A binder for this site has to cover exposed aromatic rings, pair with the backbone of a strand and accommodate the charged side chains scattered around both. The target is the ribosomal-protein-S5-alanine N-acetyltransferase of Listeria. All structures and binding effects described here are computed predictions, not measurements.

Target sequence: MKPLETKRLLLIEYTFEMIEATIKGISELEKVTGYDVSEDWPGIDFFFYLPYVLENVKNKPEMTKWTRLVVLKEEGIVIGEIGGQGNPDETGEIELGYSIVTDYQGHGYMKEALSGMIEWLLKQKKIKRIFARSFEQNTASIQVLKGTGFIYQEGHDEMQLGGKITLWELENK

Starting minibinder, 63 residues: MKSTRPSFKEALKMAVKYLVDRLEEKEENGEPITEKDLEIVERVVDAAEEKLESGEDIDFNIG

Predicted starting complex, target first:
């Protein structure tokens, strides 16, 4: 797919080959993408998610259109990911997940990436609902959601292992 | 609405399955198990230990 471009970022399709390379290691992902990769990529949480993602893509290859690597243009370096979860092609609903390596947090990169992804998603006719779920204690994530137009859905909190999870929906979809 | 995301336990099961399937495929094909293969195993083990010690579930929104 064509990269999405923001002021500082490129959002490139996270292909099956790139997902496999991520599991294998940084140098493998650098070879496949042609970009440098931050030494802390991926973080532990996303790393555990990768085999699940790989299995889903093996079964439904079209799912790669909903997940992108985040490249910082000035440095030519992969710093994170942003992507959809669920079954958007069948349901019209997409749950957004995202991660940025620690050294690149606090620079507005995730807010910029999420805004670019949302702009693209709003042009996709099949997408009817864009939402996210975040632990209530995850202040950084909540600030990103607030800053990109998501509205907290009162009365829809869920209690899970690790705490309360809040539901956020993009208004006017 | 239920999450479409795996729990830590579900994700760990998938990671272990991936590792086993990969190593079995290499043996079936006559391919050697390399130092890089062992590094991936070690990374999974180290990551699992870190999550178990923290008692936290996977956080899908890190930013």

The binder has two helices and a loop at each end. Each mutant is made from and compared with the baseline, the best design so far.

## Positions 12 and 15

What does L12→V + A15→K do in the first helix? The predicted effect is strongly negative, and the baseline stays. Binder L12 rests on target F48, while A15 grazes target F48 and P51. The mutant cannot be placed reliably, so its contacts are unknown. Lysine may be too large and polar here, but neither substitution is tested alone.

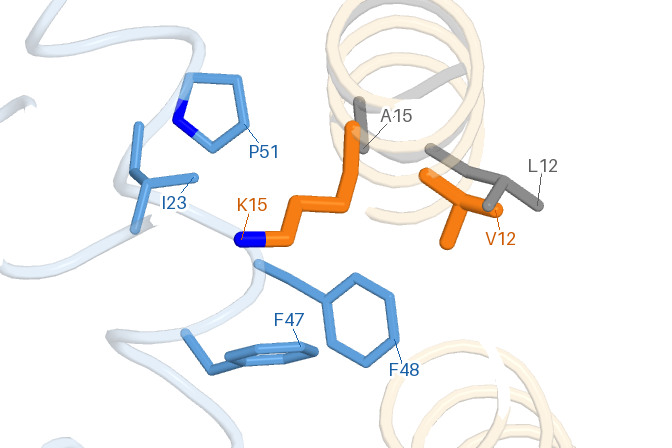
L12→V + A15→K near target F48 and P51, with old side chains gray, new ones orange and target residues blue. Throughout, dashed lines are the polar contacts of just the one model drawn; the discussion ignores those that don't recur across predictions.

## Positions 60 and 63

How does F60→Y + G63→A fare in the C-terminal loop? It is superior by the score and becomes the baseline. Tyrosine keeps phenylalanine's packing on target Y49 and its backbone pairing with target Y98. Where glycine only brushes the surface, alanine settles against target Y98, M110, A140 and V144, and binder N61 gains a hydrogen bond to target Y98. The methyl plausibly fills a hydrophobic hollow, though the credit belongs to the pair.

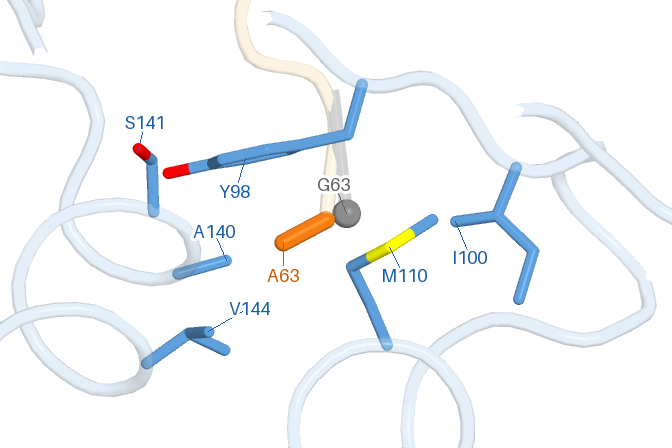
G63→A among target Y98, M110, A140 and V144.

## Positions 1 and 5

What about M1→S + R5→F in the N-terminal loop? The mutant is more likely to bind, by the model, and both substitutions carry forward. Position 1 trades packing on target E93 for hydrogen bonds to target R129 and R133. Position 5 gives up hydrogen bonds and a salt bridge to target E95, but no longer puts a positive charge beside target R133. Its ring lies against target Y49, Q85, E95, L96 and G97, while binder T4 gains hydrogen bonds to target Q85. Broader packing, relieved repulsion and the new bonds could each contribute.

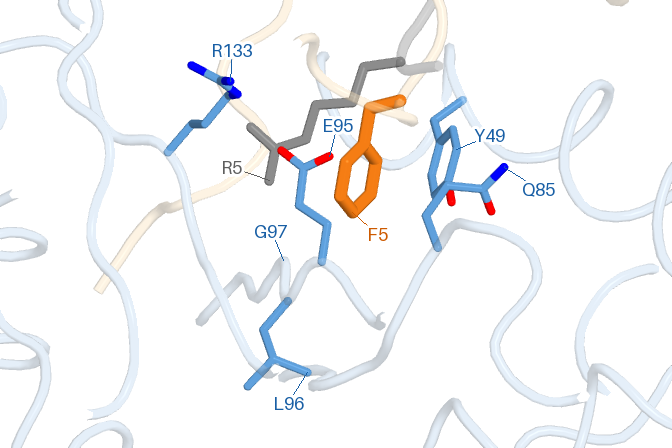
R5→F with target Y49, Q85, E95 and R133.

## Position 56

Does the loop charge reversal E56→K matter? Its predicted effect is neutral, so it is not kept. Glutamate skims target L161, whereas lysine meets target G162. Neighboring binder D57 pairs with the backbone of target L161 but lets go of target F135 and G162, so gains and losses may cancel.

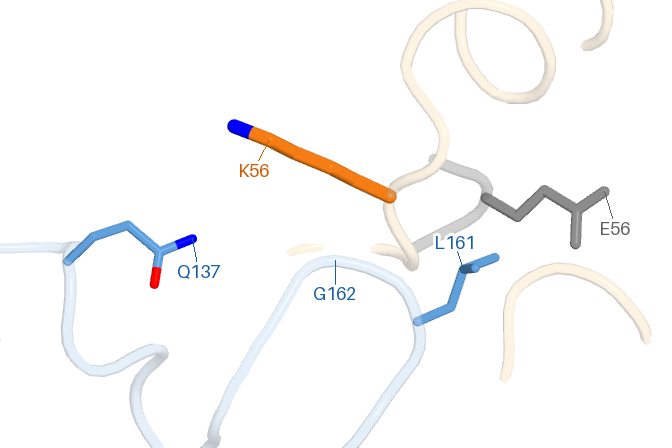
E56→K near target L161 and G162, with the old binder laid onto the new pose.

## Position 44

What follows from V44→Y in the second helix? The predicted effect is positive, and Y44 joins the baseline. Valine reaches only target F47. Tyrosine spans target I23, F47, F48 and P51 and hydrogen-bonds to the F47 backbone, although binder R43 loses its bond to target P42. This substitution stands alone, and it suggests that a ring with a polar tip fills the hydrophobic patch better than a short branched chain.

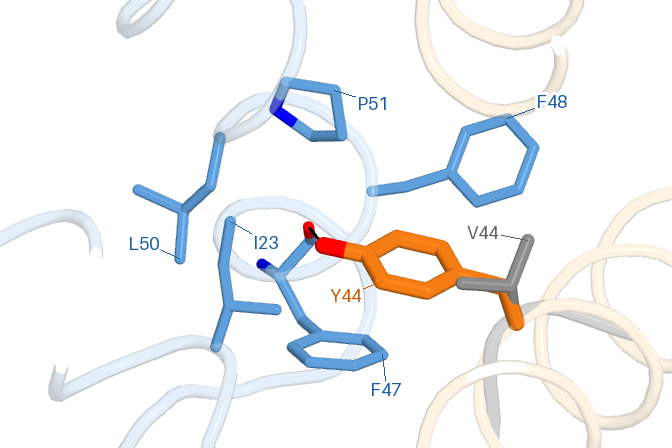
V44→Y against target I23, F47, F48 and P51.

## Positions 56 and 58

How does the loop pair E56→K + I58→L compare? It is level by the score, and the baseline stands. Leucine keeps the contact with target D45 and adds target F48, while lysine again meets target G162. Possibly offsetting this, binder K17 loses its salt bridge to target E55 and binder D57 leaves target F135.

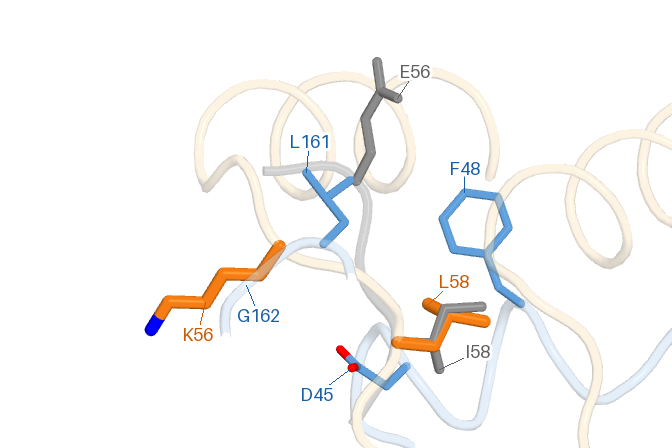
E56→K + I58→L with target D45, F48, L161 and G162.

## Positions 57 and 58

What happens when D57→F + I58→Y puts two rings in this loop? The mutant is far less likely to bind, by the model, and is dropped. The rings retain target F135 and D45, respectively, and add target G162 and F48. Farther along, binder N61 loses its hydrogen bond to target Y98, and binder A63 leaves target V144. The added bulk may unseat the tail, though the contacts hardly explain so large an effect.

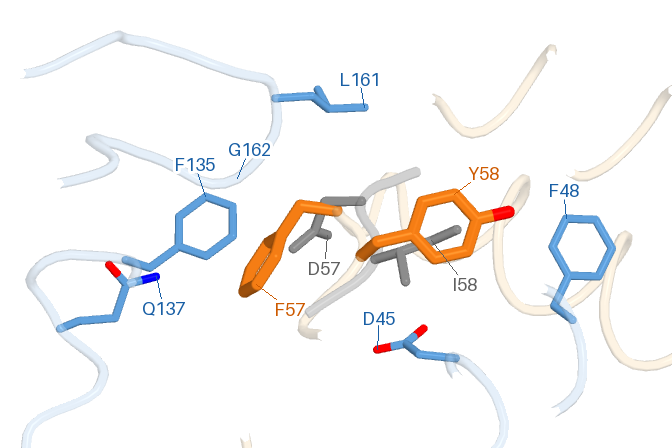
D57→F + I58→Y beside target D45, F48, F135 and G162.

## Positions 27 and 58

Where does E27→I + I58→L land? It roughly ties by the score and is set aside. Position 27, in the first helix, has no lasting target contact with either residue. Binder L58 again adds target F48, while binder D57 parts from target F135.

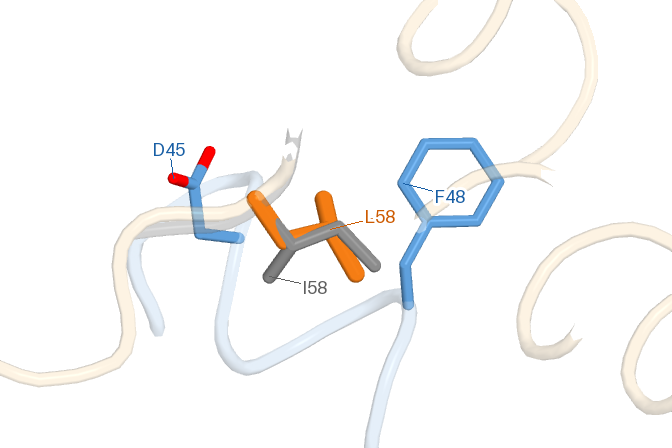
I58→L next to target D45 and F48.

## Position 43

What does R43→K change in the second helix? By the model, binding is about as likely, and arginine stays. Lysine still lies on target F47 but lacks the hydrogen bond to the backbone of target I23, which suggests that this bond contributes little.

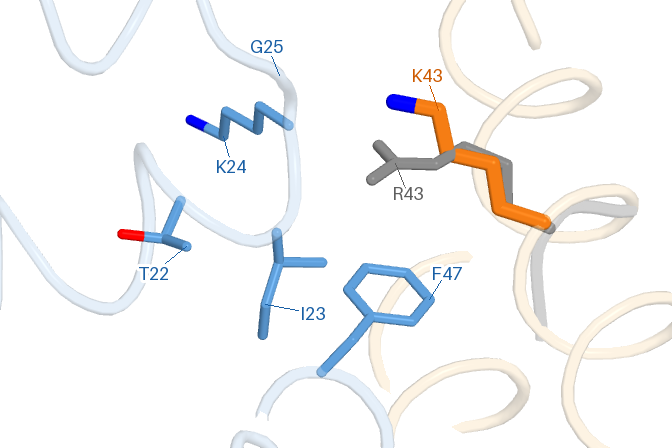
R43→K near target I23 and F47.

## Position 6

How does the N-terminal loop respond to P6→K? The mutant is far inferior by the score and is discarded. Proline sits against target Y49 and Y52, whereas lysine finds no stable partner. The binder shifts, and its S3 and T4 abandon contacts with target E95, Q85 and G86 for bonds to target E55. Proline's rigid ring probably both fits the tyrosines and holds the loop in place.

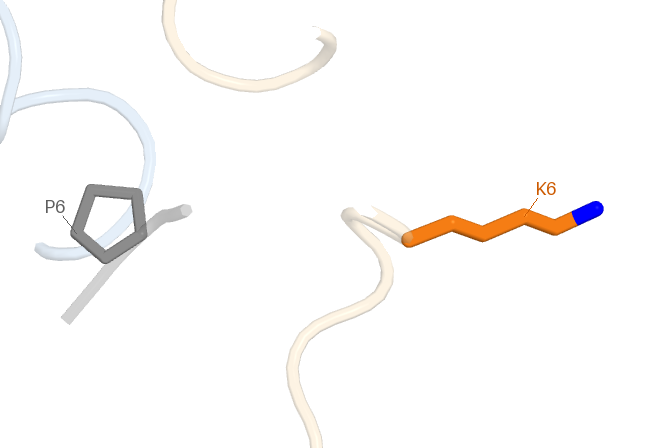
P6→K, with the old binder laid onto the new pose.

## Positions 14 and 62

What comes of M14→Y + I62→V? The predicted effect is neutral, leaving the baseline unchanged. In the first helix, tyrosine covers target P51, Y52 and E55 as methionine does. In the tail, valine preserves packing on target S99 and backbone pairing with target Y98 and I100, bonds that need no particular side chain. Binder D57 loses target F135.

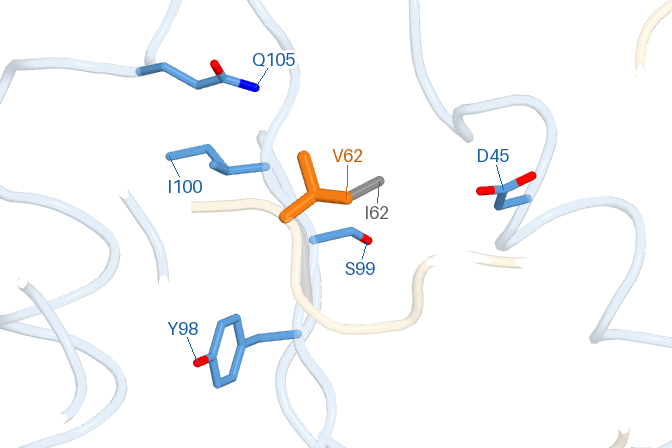
I62→V alongside target Y98, S99 and I100.

## Position 15

And A15→F, in the first helix? It is inferior by the score, so alanine remains. The ring extends the contact from target P51 to F47 and F48, and binder I58 also gains F48. However, binder Y44 loses target I23 and its bond to the F47 backbone, and binder K17 loses its salt bridge. Phenylalanine seems to compete with Y44 for space.

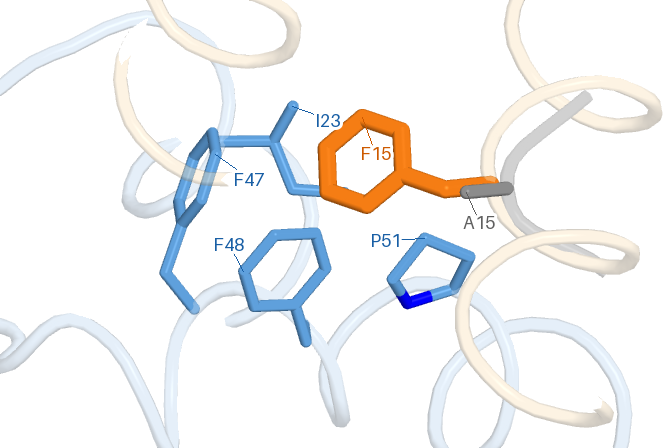
A15→F with target I23, F47, F48 and P51.

## Positions 40 and 57

Does I40→M + D57→R alter the prediction? The mutant is about as likely to bind, by the model, and is not adopted. Position 40, in the second helix, moves from target K24 to I23. Arginine keeps target F135 and adds packing and a hydrogen bond at target G162. These extra contacts bring no evident advantage.

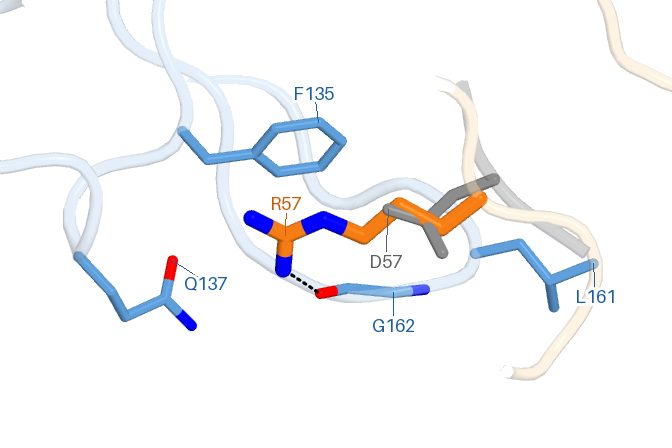
D57→R near target F135 and G162.

## Positions 14 and 51

What results from M14→D + K51→L, one in each helix? The score is essentially unchanged, as is the baseline. Aspartate keeps target P51 and Y52 but loses E55. Leucine exchanges a salt bridge with target D45 for packing on target I44 and F48, which binder A47 gives up. The hydrophobic contact appears mostly redistributed.

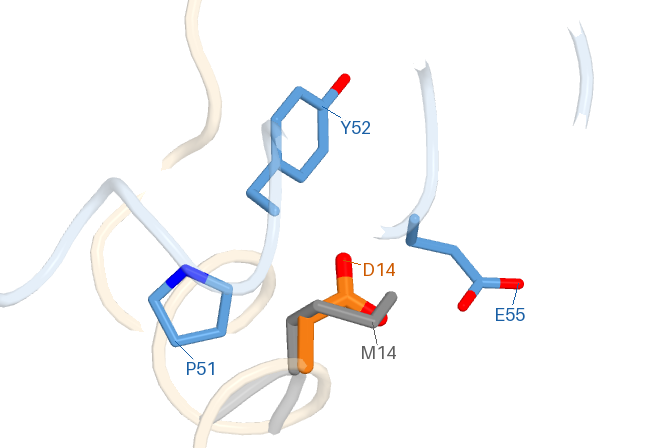
M14→D beside target P51, Y52 and E55.

## Positions 5 and 57

How do the loops take F5→Y + D57→E? The predicted effect is negligible, and neither is retained. Tyrosine keeps the ring's packing and adds hydrogen bonds to the backbone of target G83, E95 and G97. Glutamate holds target F135 and reaches L161, while binder K17 loses its salt bridge. The new bonds may only repay the cost of stripping water from the hydroxyl.

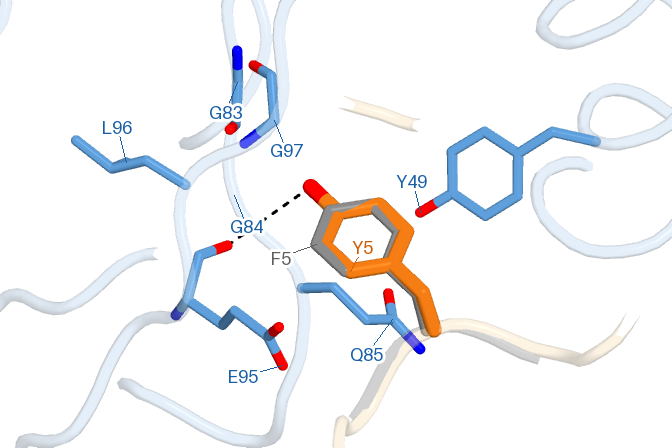
F5→Y among target Y49, G83, E95 and G97.

## Positions 56 and 62

What does E56→K + I62→V give? By the score it matches the baseline, which is kept. Valine maintains the pairing with target Y98 and I100, and lysine meets target G162. Binder D57 again swaps target F135 for L161, and binder K17 loses target E55.

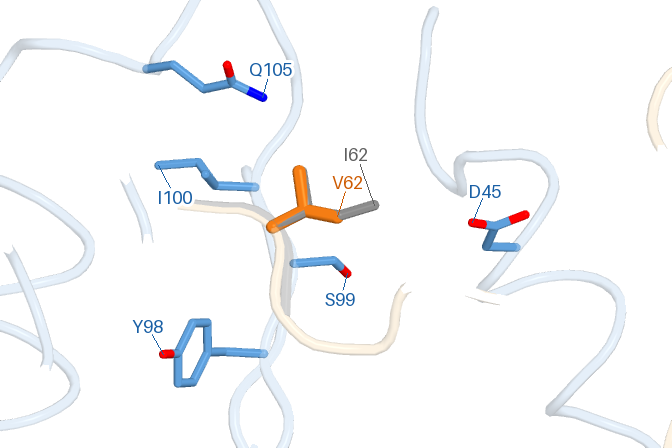
I62→V with target D45, Y98, S99 and I100.

## The resulting design

The best design combines M1→S + R5→F + V44→Y + F60→Y + G63→A. It is far superior to the start by the score, with a confidently predicted interface.

Final sequence: SKSTFPSFKEALKMAVKYLVDRLEEKEENGEPITEKDLEIVERYVDAAEEKLESGEDIDYNIA

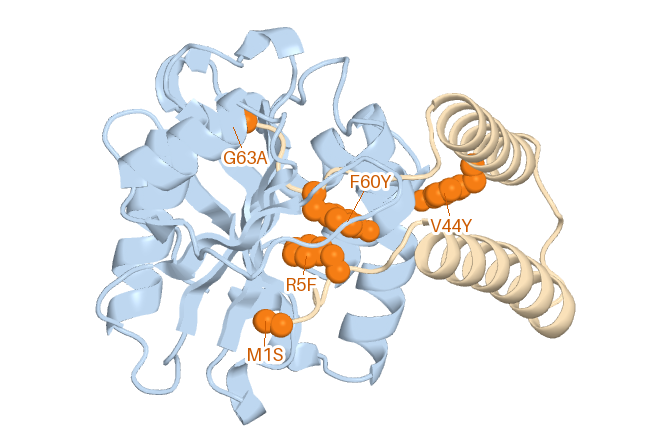
The final complex, with the target pale blue, the binder pale orange and the substituted side chains as orange spheres.

## What does this target want?

The predictions favor a binder anchored in three regions. In the N-terminal loop, they favor an aromatic ring at position 5, introduced together with S1, and proline at 6 against target Y49 and Y52. On the helices, they favor tyrosine at 44 over target I23, F47, F48 and P51, with leucine retained at 12 and a small residue at 15. In the tail, they favor backbone pairing from Y60 and isoleucine or valine at 62 to target Y98 and I100, ending in alanine at 63, whose benefit is seen only together with Y60.

Binder positions 14, 27, 40, 43, 51 and 56 accept the alternatives tried without predicted gain. The model argues against lysine at 6, bulk at 15 and paired aromatics at 57 and 58, where even added contacts come with losses at existing anchors.